# Designing an antibody Fv against SdhE

The target is the FAD assembly factor SdhE from Methylomagnum ishizawai.

Target sequence: MLSARQRWLCRRGMRELDLLIGRYLAQGYATAPPAEQRAFQRLLELQDDELWHYLGGGPLPEEAELAALIRKLQNLPPAPA

Starting Fv, numbered sequentially along each chain: VH: EVQLLESGGDLIQPGGSLRLSCAASGVTEKNPVMSWVRQAPGKGLEWVSIIMNADYTYYADSVKGRFTISRDNSKNTLYLQMHSLRAEDTAVYYCARYGSGYDGNVWGKGTTVTVSS VL: DIVMTQSPSFLSASVGDRVTITCRASQGISKYLAWYQQKPGKAPKLLIQAASKLQSGVPSRFSGSGSGTEFTLTISSLQPEDFATYYCQQDYGKGRTFGQGTKVEIK

Predicted structure:
């Protein structure tokens, strides 16, 4: 369950990130393990350029759970039509 | 181990169209970040286009409106559709795959496009 | 597009020399800069990501530094196999533009 601040952080300065975060919330967050949910909450604290760089194939963060979430986001299925 | 092999390079006249392919083998990720990079004879590297997760695409200013990057994940193949080719598009075209972490970047061997009258 | 400018374009050096190549971005790109090495007839080889992260298998004589708009690649003691062309590439935002290259030649 996301706080009001965390829901606000789901709105990014980039359309591409907004759509990705929204898709993850719709498809994966509620059924994710607690460790993945905590990693997502930490991911929301990242700056847009930092998150985008990770998604673009840059070096992943050292924290294993955050790195695993970024890999999952890179492979998230397309939104239903 | 991921390997990339480009194909489709040819000799073509100005104004022509050509489609390049990049076949990936050993792929472990569904939607890898991939790009096209070209190198004209005797010149430096020039980024051409990139396709991100969820298939967002971006292009260098020099090719916008003429080139389209796309992929077919069922075939593990990246494409570059080129229209309105010009002499300055003459280059070796590389595909590159950006992976996660330290071992992320894999390059193909290139395919040659020559645009000449 | 973000313009990347390398200096120098050509560099003549002897084995054992310390070599420094600089790269300047037309706007701030944080640390999101990579360095590549390319030898004739070969695809480029990634040396450094995120300005300073050395890639696996790259000799420790290579190092990178910088952030914002100014970046350097340093080879602490040039070896015969290091004669090549070096490129910076920004991977900030949406583009992945390269500098024009620096050819390192034997003196």
């Amino acid at each position: 369950m996301l706080s009001a601040r965390q829901r606000w952080l789901c709105r990014r300065g980039m359309r591409e990130l907004d759509l990705l975060i929204g898709r993850y919330l719709a498809q994966g967050y509620a059924t994710a393990p607690p460790a993945e949910q905590r990693a997502f909450q930490r991911l929301l604290e990242l700056q847009d350029d930092e998150l985008w760089h990770y998604l673009g194939g840059g070096p992943l963060p050292e924290e294993a759970e955050l790195a695993a979430l970024i890999r999952k986001l890179q492979n998230l299925p397309p939104a239903p039509a | 181990e991921v390997q990339l092999l480009e194909s489709g390079g040819d000799l073509i006249q100005p104004g022509g169209s050509l489609r390049l392919s990049c076949a990936a083998s050993g792929v472990t990720e569904k939607n890898p970040v991939m790009s096209w990079v070209r190198q004209a004879p005797g010149k430096g590297l020039e980024w051409v286009s990139i396709i991100m997760n969820a298939d967002y695409t971006y292009y260098a200013d020099s090719v916008k409106g003429r080139f389209t990057i796309s992929r077919d994940n069922s075939k593990n193949t990246l494409y570059l559709q080129m229209h309105s080719l010009r002499a300055e598009d003459t280059a070796v075209y590389y595909c590159a795959r950006y992976g996660s972490g330290y071992d992320g970047n894999v390059w193909g061997k290139g395919t040659t496009v020559t645009v000449s009258s | 597009d973000i313009v990347m400018t390398q200096s120098p374009s050509f560099l003549s050096a002897s084995v054992g020399d310390r070599v420094t190549i600089t790269c300047r971005a037309s706007q701030g790109i944080s640390k999101y800069l990579a360095w590549y090495q390319q030898k004739p007839g070969k695809a480029p080889k990634l040396l450094i990501q995120a300005a300073s992260k050395l890639q696996s298998g790259v000799p420790s004589r290579f190092s990178g530094s910088g952030s914002g708009t100014e970046f350097t690649l340093t080879i602490s003691s040039l070896q015969p196999e290091d004669f090549a062309t070096y490129y910076c590439q920004q991977d900030y935002g949406k583009g992945r533009t390269f500098g024009q290259g620096t050819k390192v030649e034997i003196k």

All structures and binding effects here are computational predictions that only experiments could confirm.

## 1. H:Y56F + L:S30R + L:Y92S

H:Y56F + L:S30R + L:Y92S ranks higher than the starting design and becomes the template, the best design so far. (H: and L: mark the antibody's heavy and light chains; target residues have no prefix.)

In CDR-H2, H:Y56 rests against E16, whereas phenylalanine also reaches L19 and L20, a greasy patch that plausibly suits a ring without a hydroxyl. In CDR-L1, L:R30 turns a glancing contact with D49 into a salt bridge. In CDR-L3, L:S92 gives up the tyrosine's packing against D49 and only grazes W52. This candidate cannot show which substitution is responsible.

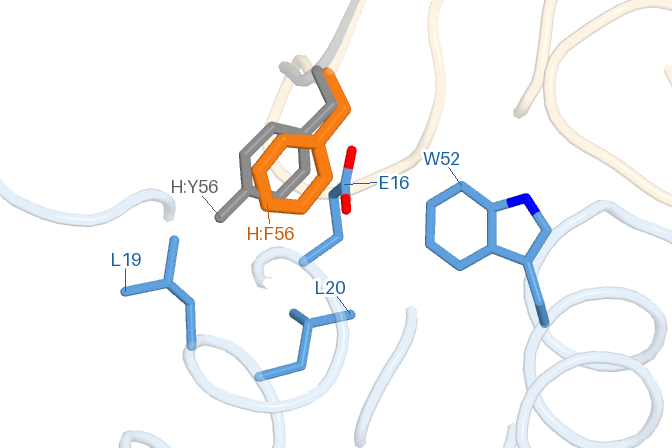
H:Y56F beside E16, L19, L20 and W52, with the old side chain gray, the new one orange and target residues blue. Only one of the repeated predictions is pictured each time, with dashes for its possible hydrogen bonds; only those that persist from model to model count as bonds in the text.

## 2. H:Y58R

H:Y58R is predicted to be harmful, so the template stands. This CDR-H2 tyrosine hydrogen-bonds to E16 and lies against W52. Arginine still touches W52 and forms a salt bridge with E16, but the L:K94 bridge to E16 and the L:G93 backbone hydrogen bond to W52 disappear. Despite some new packing elsewhere, the added charge may mostly displace an existing partner of E16.

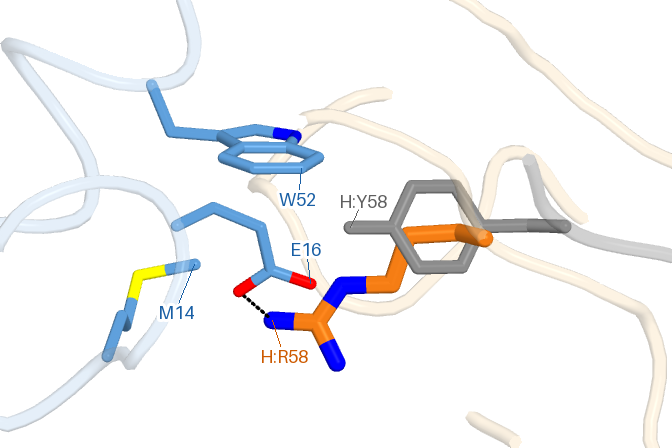
H:Y58R with target residues M14, E16 and W52.

## 3. H:F56Y + H:Y98V

H:F56Y + H:Y98V underperforms in silico and is dropped. Restoring tyrosine at H:56 forfeits the contacts with L19 and L20. In CDR-H3, valine settles against G57, which H:Y98 only brushes, but H:S100 loses its hold on L60 and Q74. The result fits a preference for phenylalanine at H:56, though either substitution could be the cause.

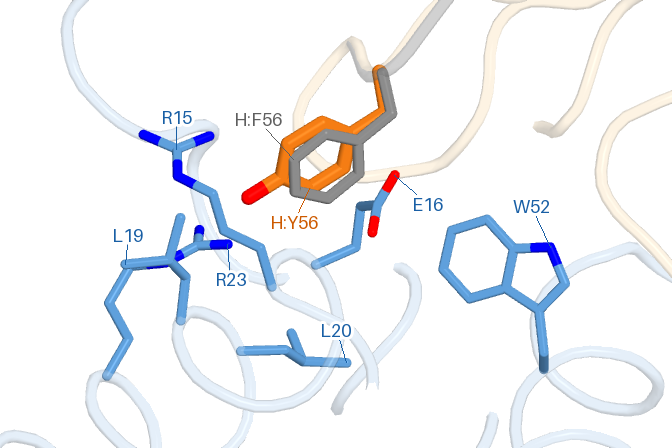
H:F56Y near target residues E16, L19 and L20.

## 4. H:N53S + H:Y58K + L:K94W

Predicted affinity is lower with H:N53S + H:Y58K + L:K94W, and none is kept. Serine at H:53 touches Q74, as asparagine does. The other substitutions effectively trade roles: H:K58 bridges to E16 and leaves W52, while L:W94 surrenders its salt bridge and leans on E16 and W52. H:K30 also lets go of N75, and H:S100 of L60, so the cost has several possible sources.

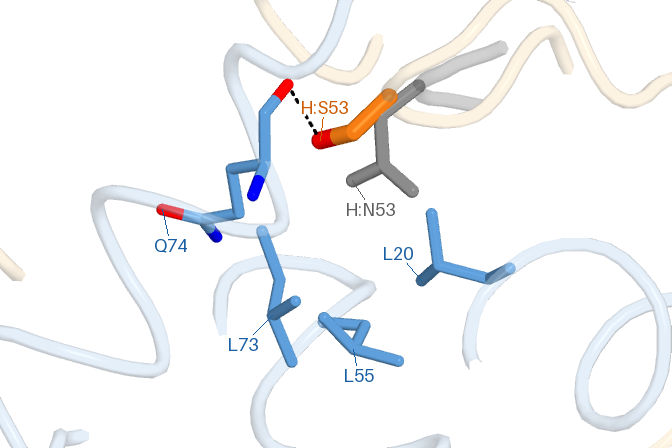
H:N53S among target residues L20, L55, L73 and Q74.

## 5. H:N53F

H:N53F is predicted to be advantageous and joins the template. Where this CDR-H2 asparagine sits against Q74, phenylalanine reaches E16, L20, W52 and L55. Covering this largely hydrophobic surface with a ring is the likely benefit, even though H:F56 cedes its contact with L20. H:N31 also gains a hydrogen bond to the N75 backbone.

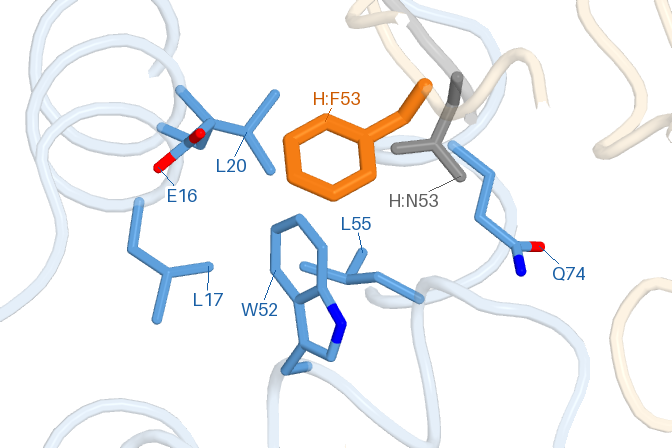
H:N53F with target residues E16, L20, W52, L55 and Q74.

## 6. H:F56K + L:D91L + L:G93K

The candidate carrying H:F56K + L:D91L + L:G93K ranks lower and is set aside. Lysine at H:56 stays against E16 but loses L19. In CDR-L3, leucine cannot reproduce the hydrogen bond from L:D91 to H53, and L:K93 lacks the glycine's backbone bond to W52. Each substitution removes an interaction, so the blame cannot be placed on one.

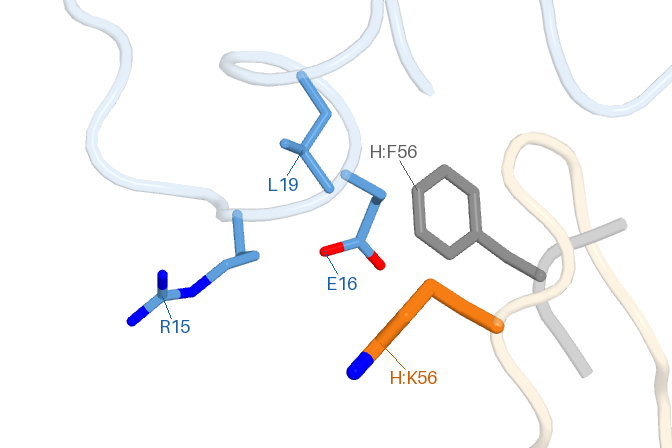
H:F56K beside target residues R15, E16 and L19.

## 7. L:R30S

Reverting with L:R30S is predicted to be harmless but no improvement, so the template keeps arginine. Serine loses the salt bridge to D49 and a hydrogen bond to Q47, leaving only a faint touch on D49. Those bonds apparently add little, perhaps because water satisfies the same groups about as well. This makes L:S30R a less likely source of the gain in candidate 1.

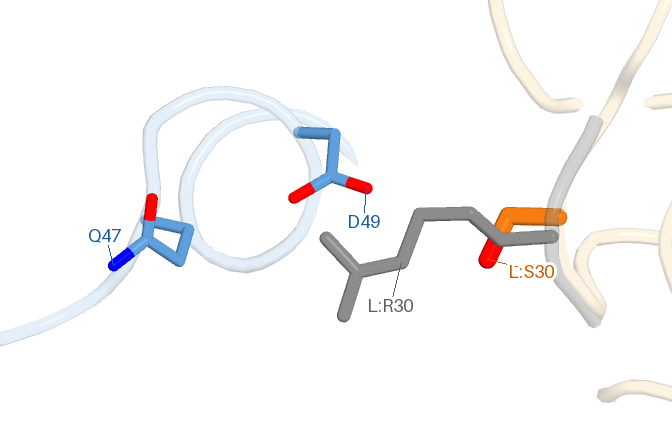
L:R30S with target residues Q47 and D49.

## 8. L:Y32L

L:Y32L is predicted to be damaging, and tyrosine stays. Both side chains contact D49 and H53 from CDR-L1, so the local contacts do not explain the drop, although a distant H:N31 hydrogen bond to N75 is lost. A flat ring may fit this helix surface better than a branched side chain.

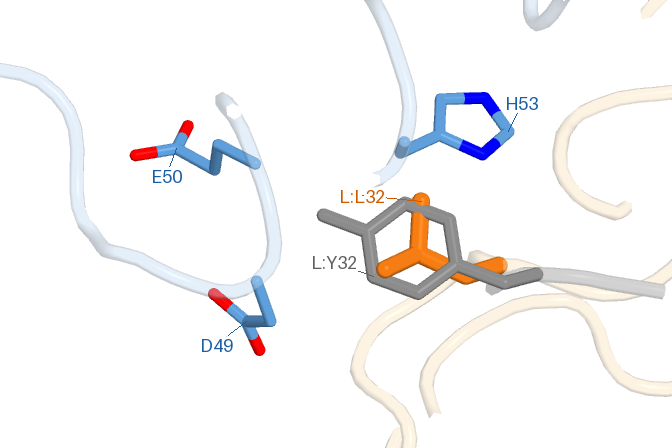
L:Y32L near target residues D49, E50 and H53.

## 9. H:N31D + H:G101V

H:N31D + H:G101V ranks about level with the template and is not adopted. In CDR-H1, aspartate loses the asparagine's hydrogen bonds to N75 and L76 and finds no stable partner. H:G101 skims the loop from G57 to L60, while valine grazes only L60. Unless the substitutions offset each other, the H:N31 bonds seem dispensable.

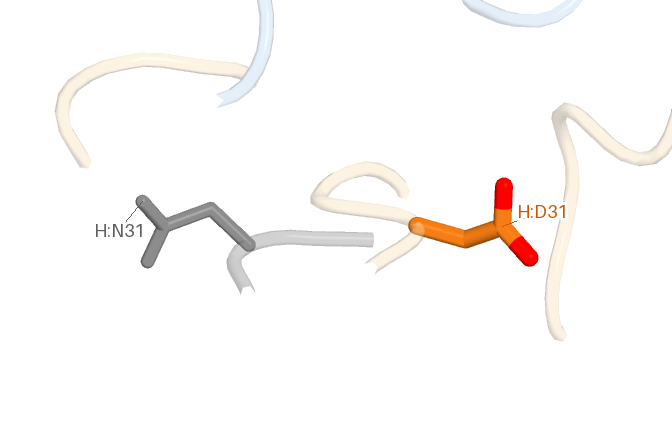
H:N31D, with the old binder overlaid on the new pose and no target residue close enough to draw.

## 10. H:D55N

H:D55N is predicted to be tolerated, without a gain, leaving the template unchanged. The CDR-H2 aspartate rests on P78, whereas asparagine makes no lasting contact. Neither the charge nor this contact near the target's C-terminus appears important.

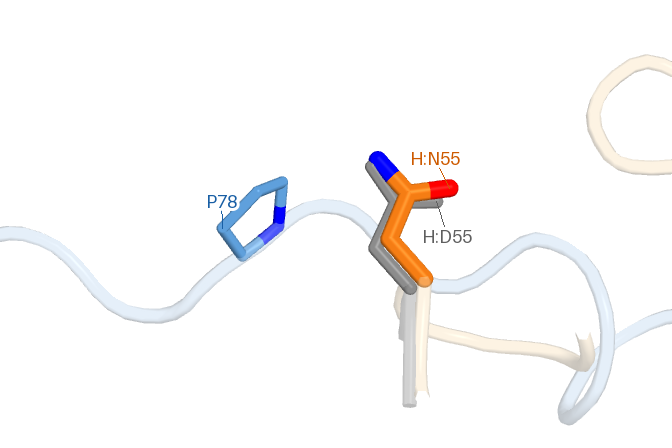
H:D55N with target residue P78.

## 11. H:K30G + H:Y98R

H:K30G + H:Y98R outperforms the template in silico, and both carry forward. H:R98 presses against G57, where tyrosine makes only fleeting contact. H:G30 loses the lysine's packing and backbone bond with N75, and H:N31 releases N75 too. In exchange, H:E29 forms a salt bridge with R71 and a backbone hydrogen bond to N75, while H:P32 meets Q74.

Glycine's flexibility may let CDR-H1 settle differently, but neither substitution is tested alone.

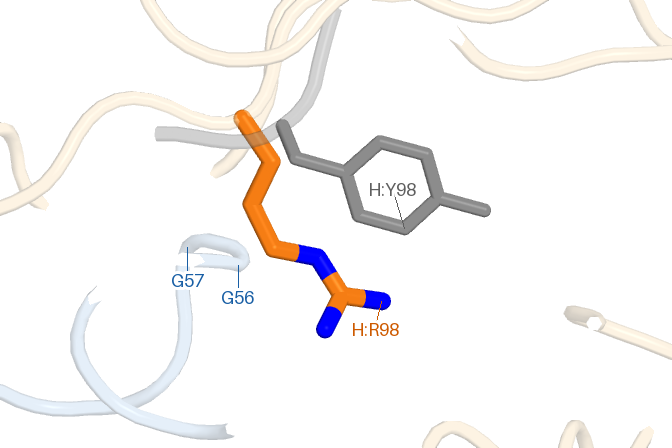
H:Y98R beside target residues G56 and G57.

## 12. H:Y58V

Predicted affinity is far lower with H:Y58V, which is discarded. Valine has neither the tyrosine's hydroxyl for E16 nor its reach to W52, and makes no stable contact. The newly formed H:E29 and H:P32 interactions vanish as well. Together with the arginine result, this suggests that the position needs both an aromatic ring and a hydrogen-bonding tip.

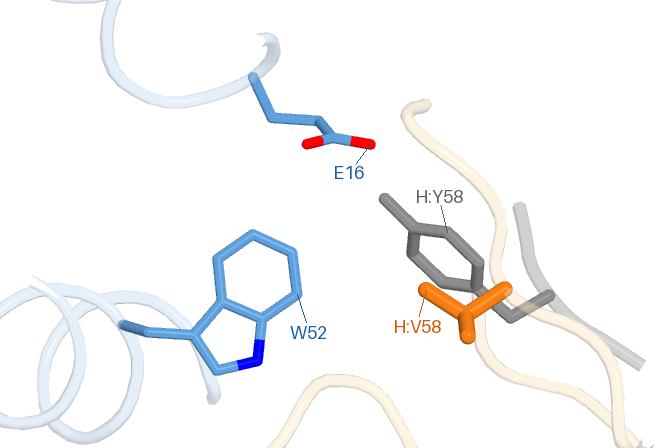
H:Y58V with target residues E16 and W52.

## 13. L:G93S

L:G93S ranks lower, so glycine remains. Its backbone hydrogen bond to W52 dwindles to a marginal contact with serine, just as with lysine in candidate 6, and several heavy-chain contacts with Q74 and N75 are lost. Even a small side chain may disturb the loop geometry that the W52 bond requires.

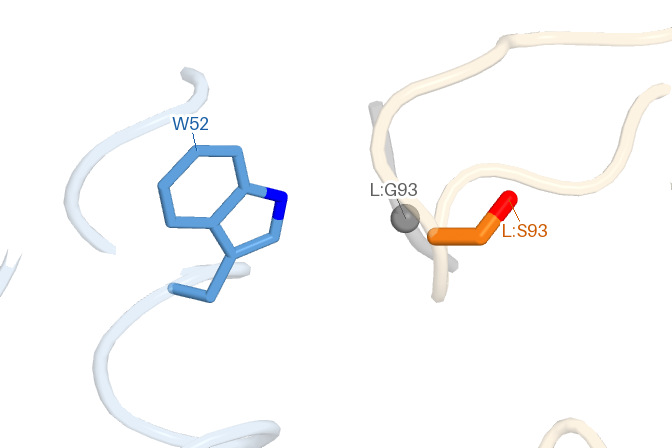
L:G93S next to target residue W52.

## 14. L:R96Q

L:R96Q is predicted to be harmful and is not retained. The CDR-L3 arginine only brushes W52 and G56, and glutamine has no persistent contact, so direct interactions explain little. H:E29 and H:P32 again lose their partners, hinting that arginine helps maintain the overall binding orientation.

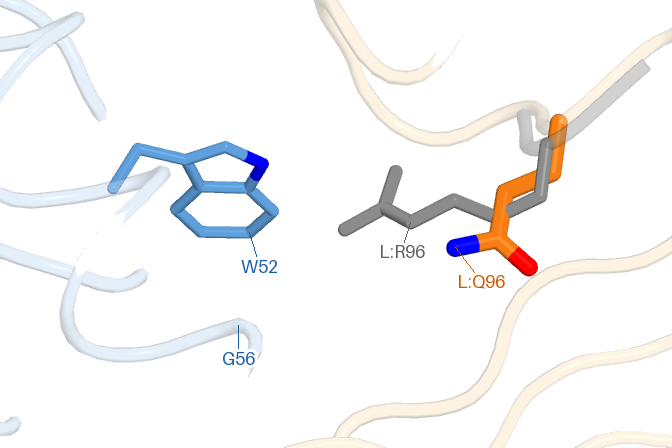
L:R96Q near target residues W52 and G56.

## 15. H:F56W + H:Y58K + L:Y32F

H:F56W + H:Y58K + L:Y32F underperforms by a wide margin in silico, and the template holds. H:W56 gains a hydrogen bond to E16 and contact with W52 but leaves L19. H:K58 touches W52 without the tyrosine's bond to E16. L:F32 keeps the packing against D49 and H53 and adds E50, but lacks the hydrogen bond that L:Y32 makes to D49 in this template. The H:E29 and H:P32 contacts also go.

Replacing H:Y58 is a reasonable suspect given the earlier results, though its share is not isolated.

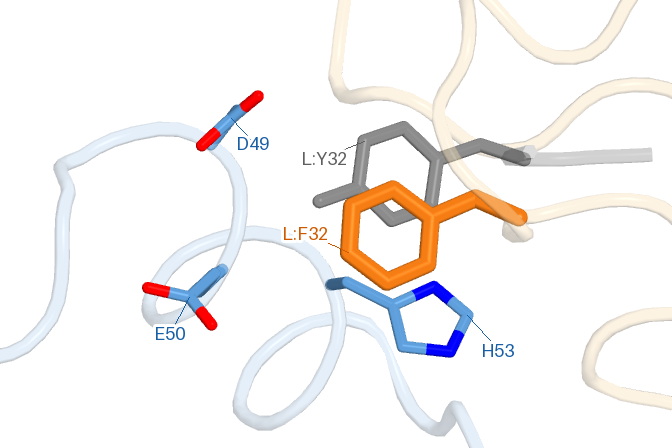
L:Y32F with target residues D49, E50 and H53.

## 16. H:A54L

H:A54L is predicted to be helpful and enters the template. This CDR-H2 alanine only skirts R23 and the stretch from L76 to A79. Leucine nestles against L19, L20 and L76, with no contacts lost elsewhere. It probably extends the hydrophobic surface already formed by H:F53 and H:F56.

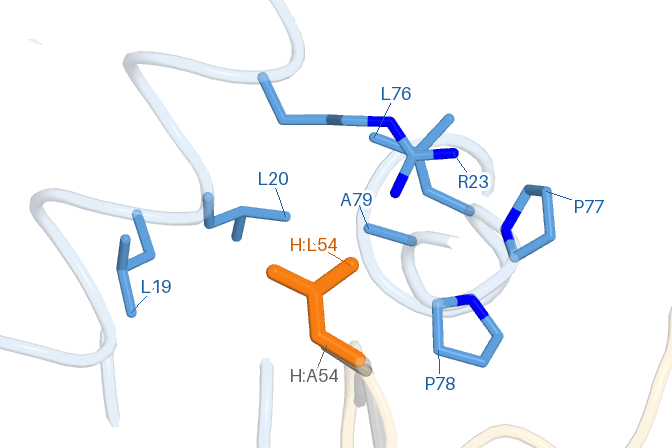
H:A54L among target residues L19, L20, R23 and L76 to A79.

## What the predictions favor against SdhE

Candidate 16 is the best overall and ranks far higher than the start. It carries H:K30G + H:N53F + H:A54L + H:Y56F + H:Y98R + L:S30R + L:Y92S.

Final sequence: VH: EVQLLESGGDLIQPGGSLRLSCAASGVTEGNPVMSWVRQAPGKGLEWVSIIMFLDFTYYADSVKGRFTISRDNSKNTLYLQMHSLRAEDTAVYYCARRGSGYDGNVWGKGTTVTVSS VL: DIVMTQSPSFLSASVGDRVTITCRASQGIRKYLAWYQQKPGKAPKLLIQAASKLQSGVPSRFSGSGSGTEFTLTISSLQPEDFATYYCQQDSGKGRTFGQGTKVEIK

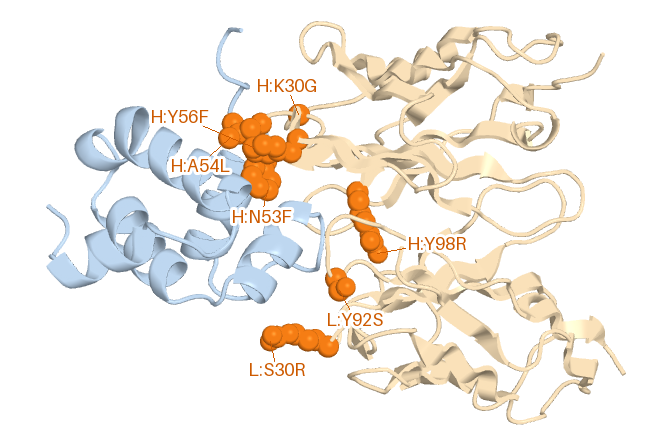
The final complex, with SdhE pale blue, the Fv pale orange and side chains that differ from the start as orange spheres.

The predictions favor a hydrophobic CDR-H2 facing L19, L20, W52, L55 and L76. H:F53 and H:L54 each help as single substitutions, while support for H:F56 comes only from combinations. Beside them, tyrosine is preferred at H:58, where it engages both E16 and W52. H:G30 and H:R98 are favored as a pair, accompanied by a salt bridge from H:E29 to R71.

On the light chain, the models favor tyrosine at L:32 against D49 and H53, glycine at L:93 for its backbone bond to W52, and arginine at L:96. L:D91 and L:K94 supply polar partners for H53 and E16, although neither is tested alone. Contacts from L:R30, H:D55 and probably H:N31 matter less to predicted affinity.

The changes to avoid, by these predictions, are replacing H:Y58, even with a residue that can form a salt bridge to E16, adding a side chain at L:93, and removing the ring at L:32 or the arginine at L:96.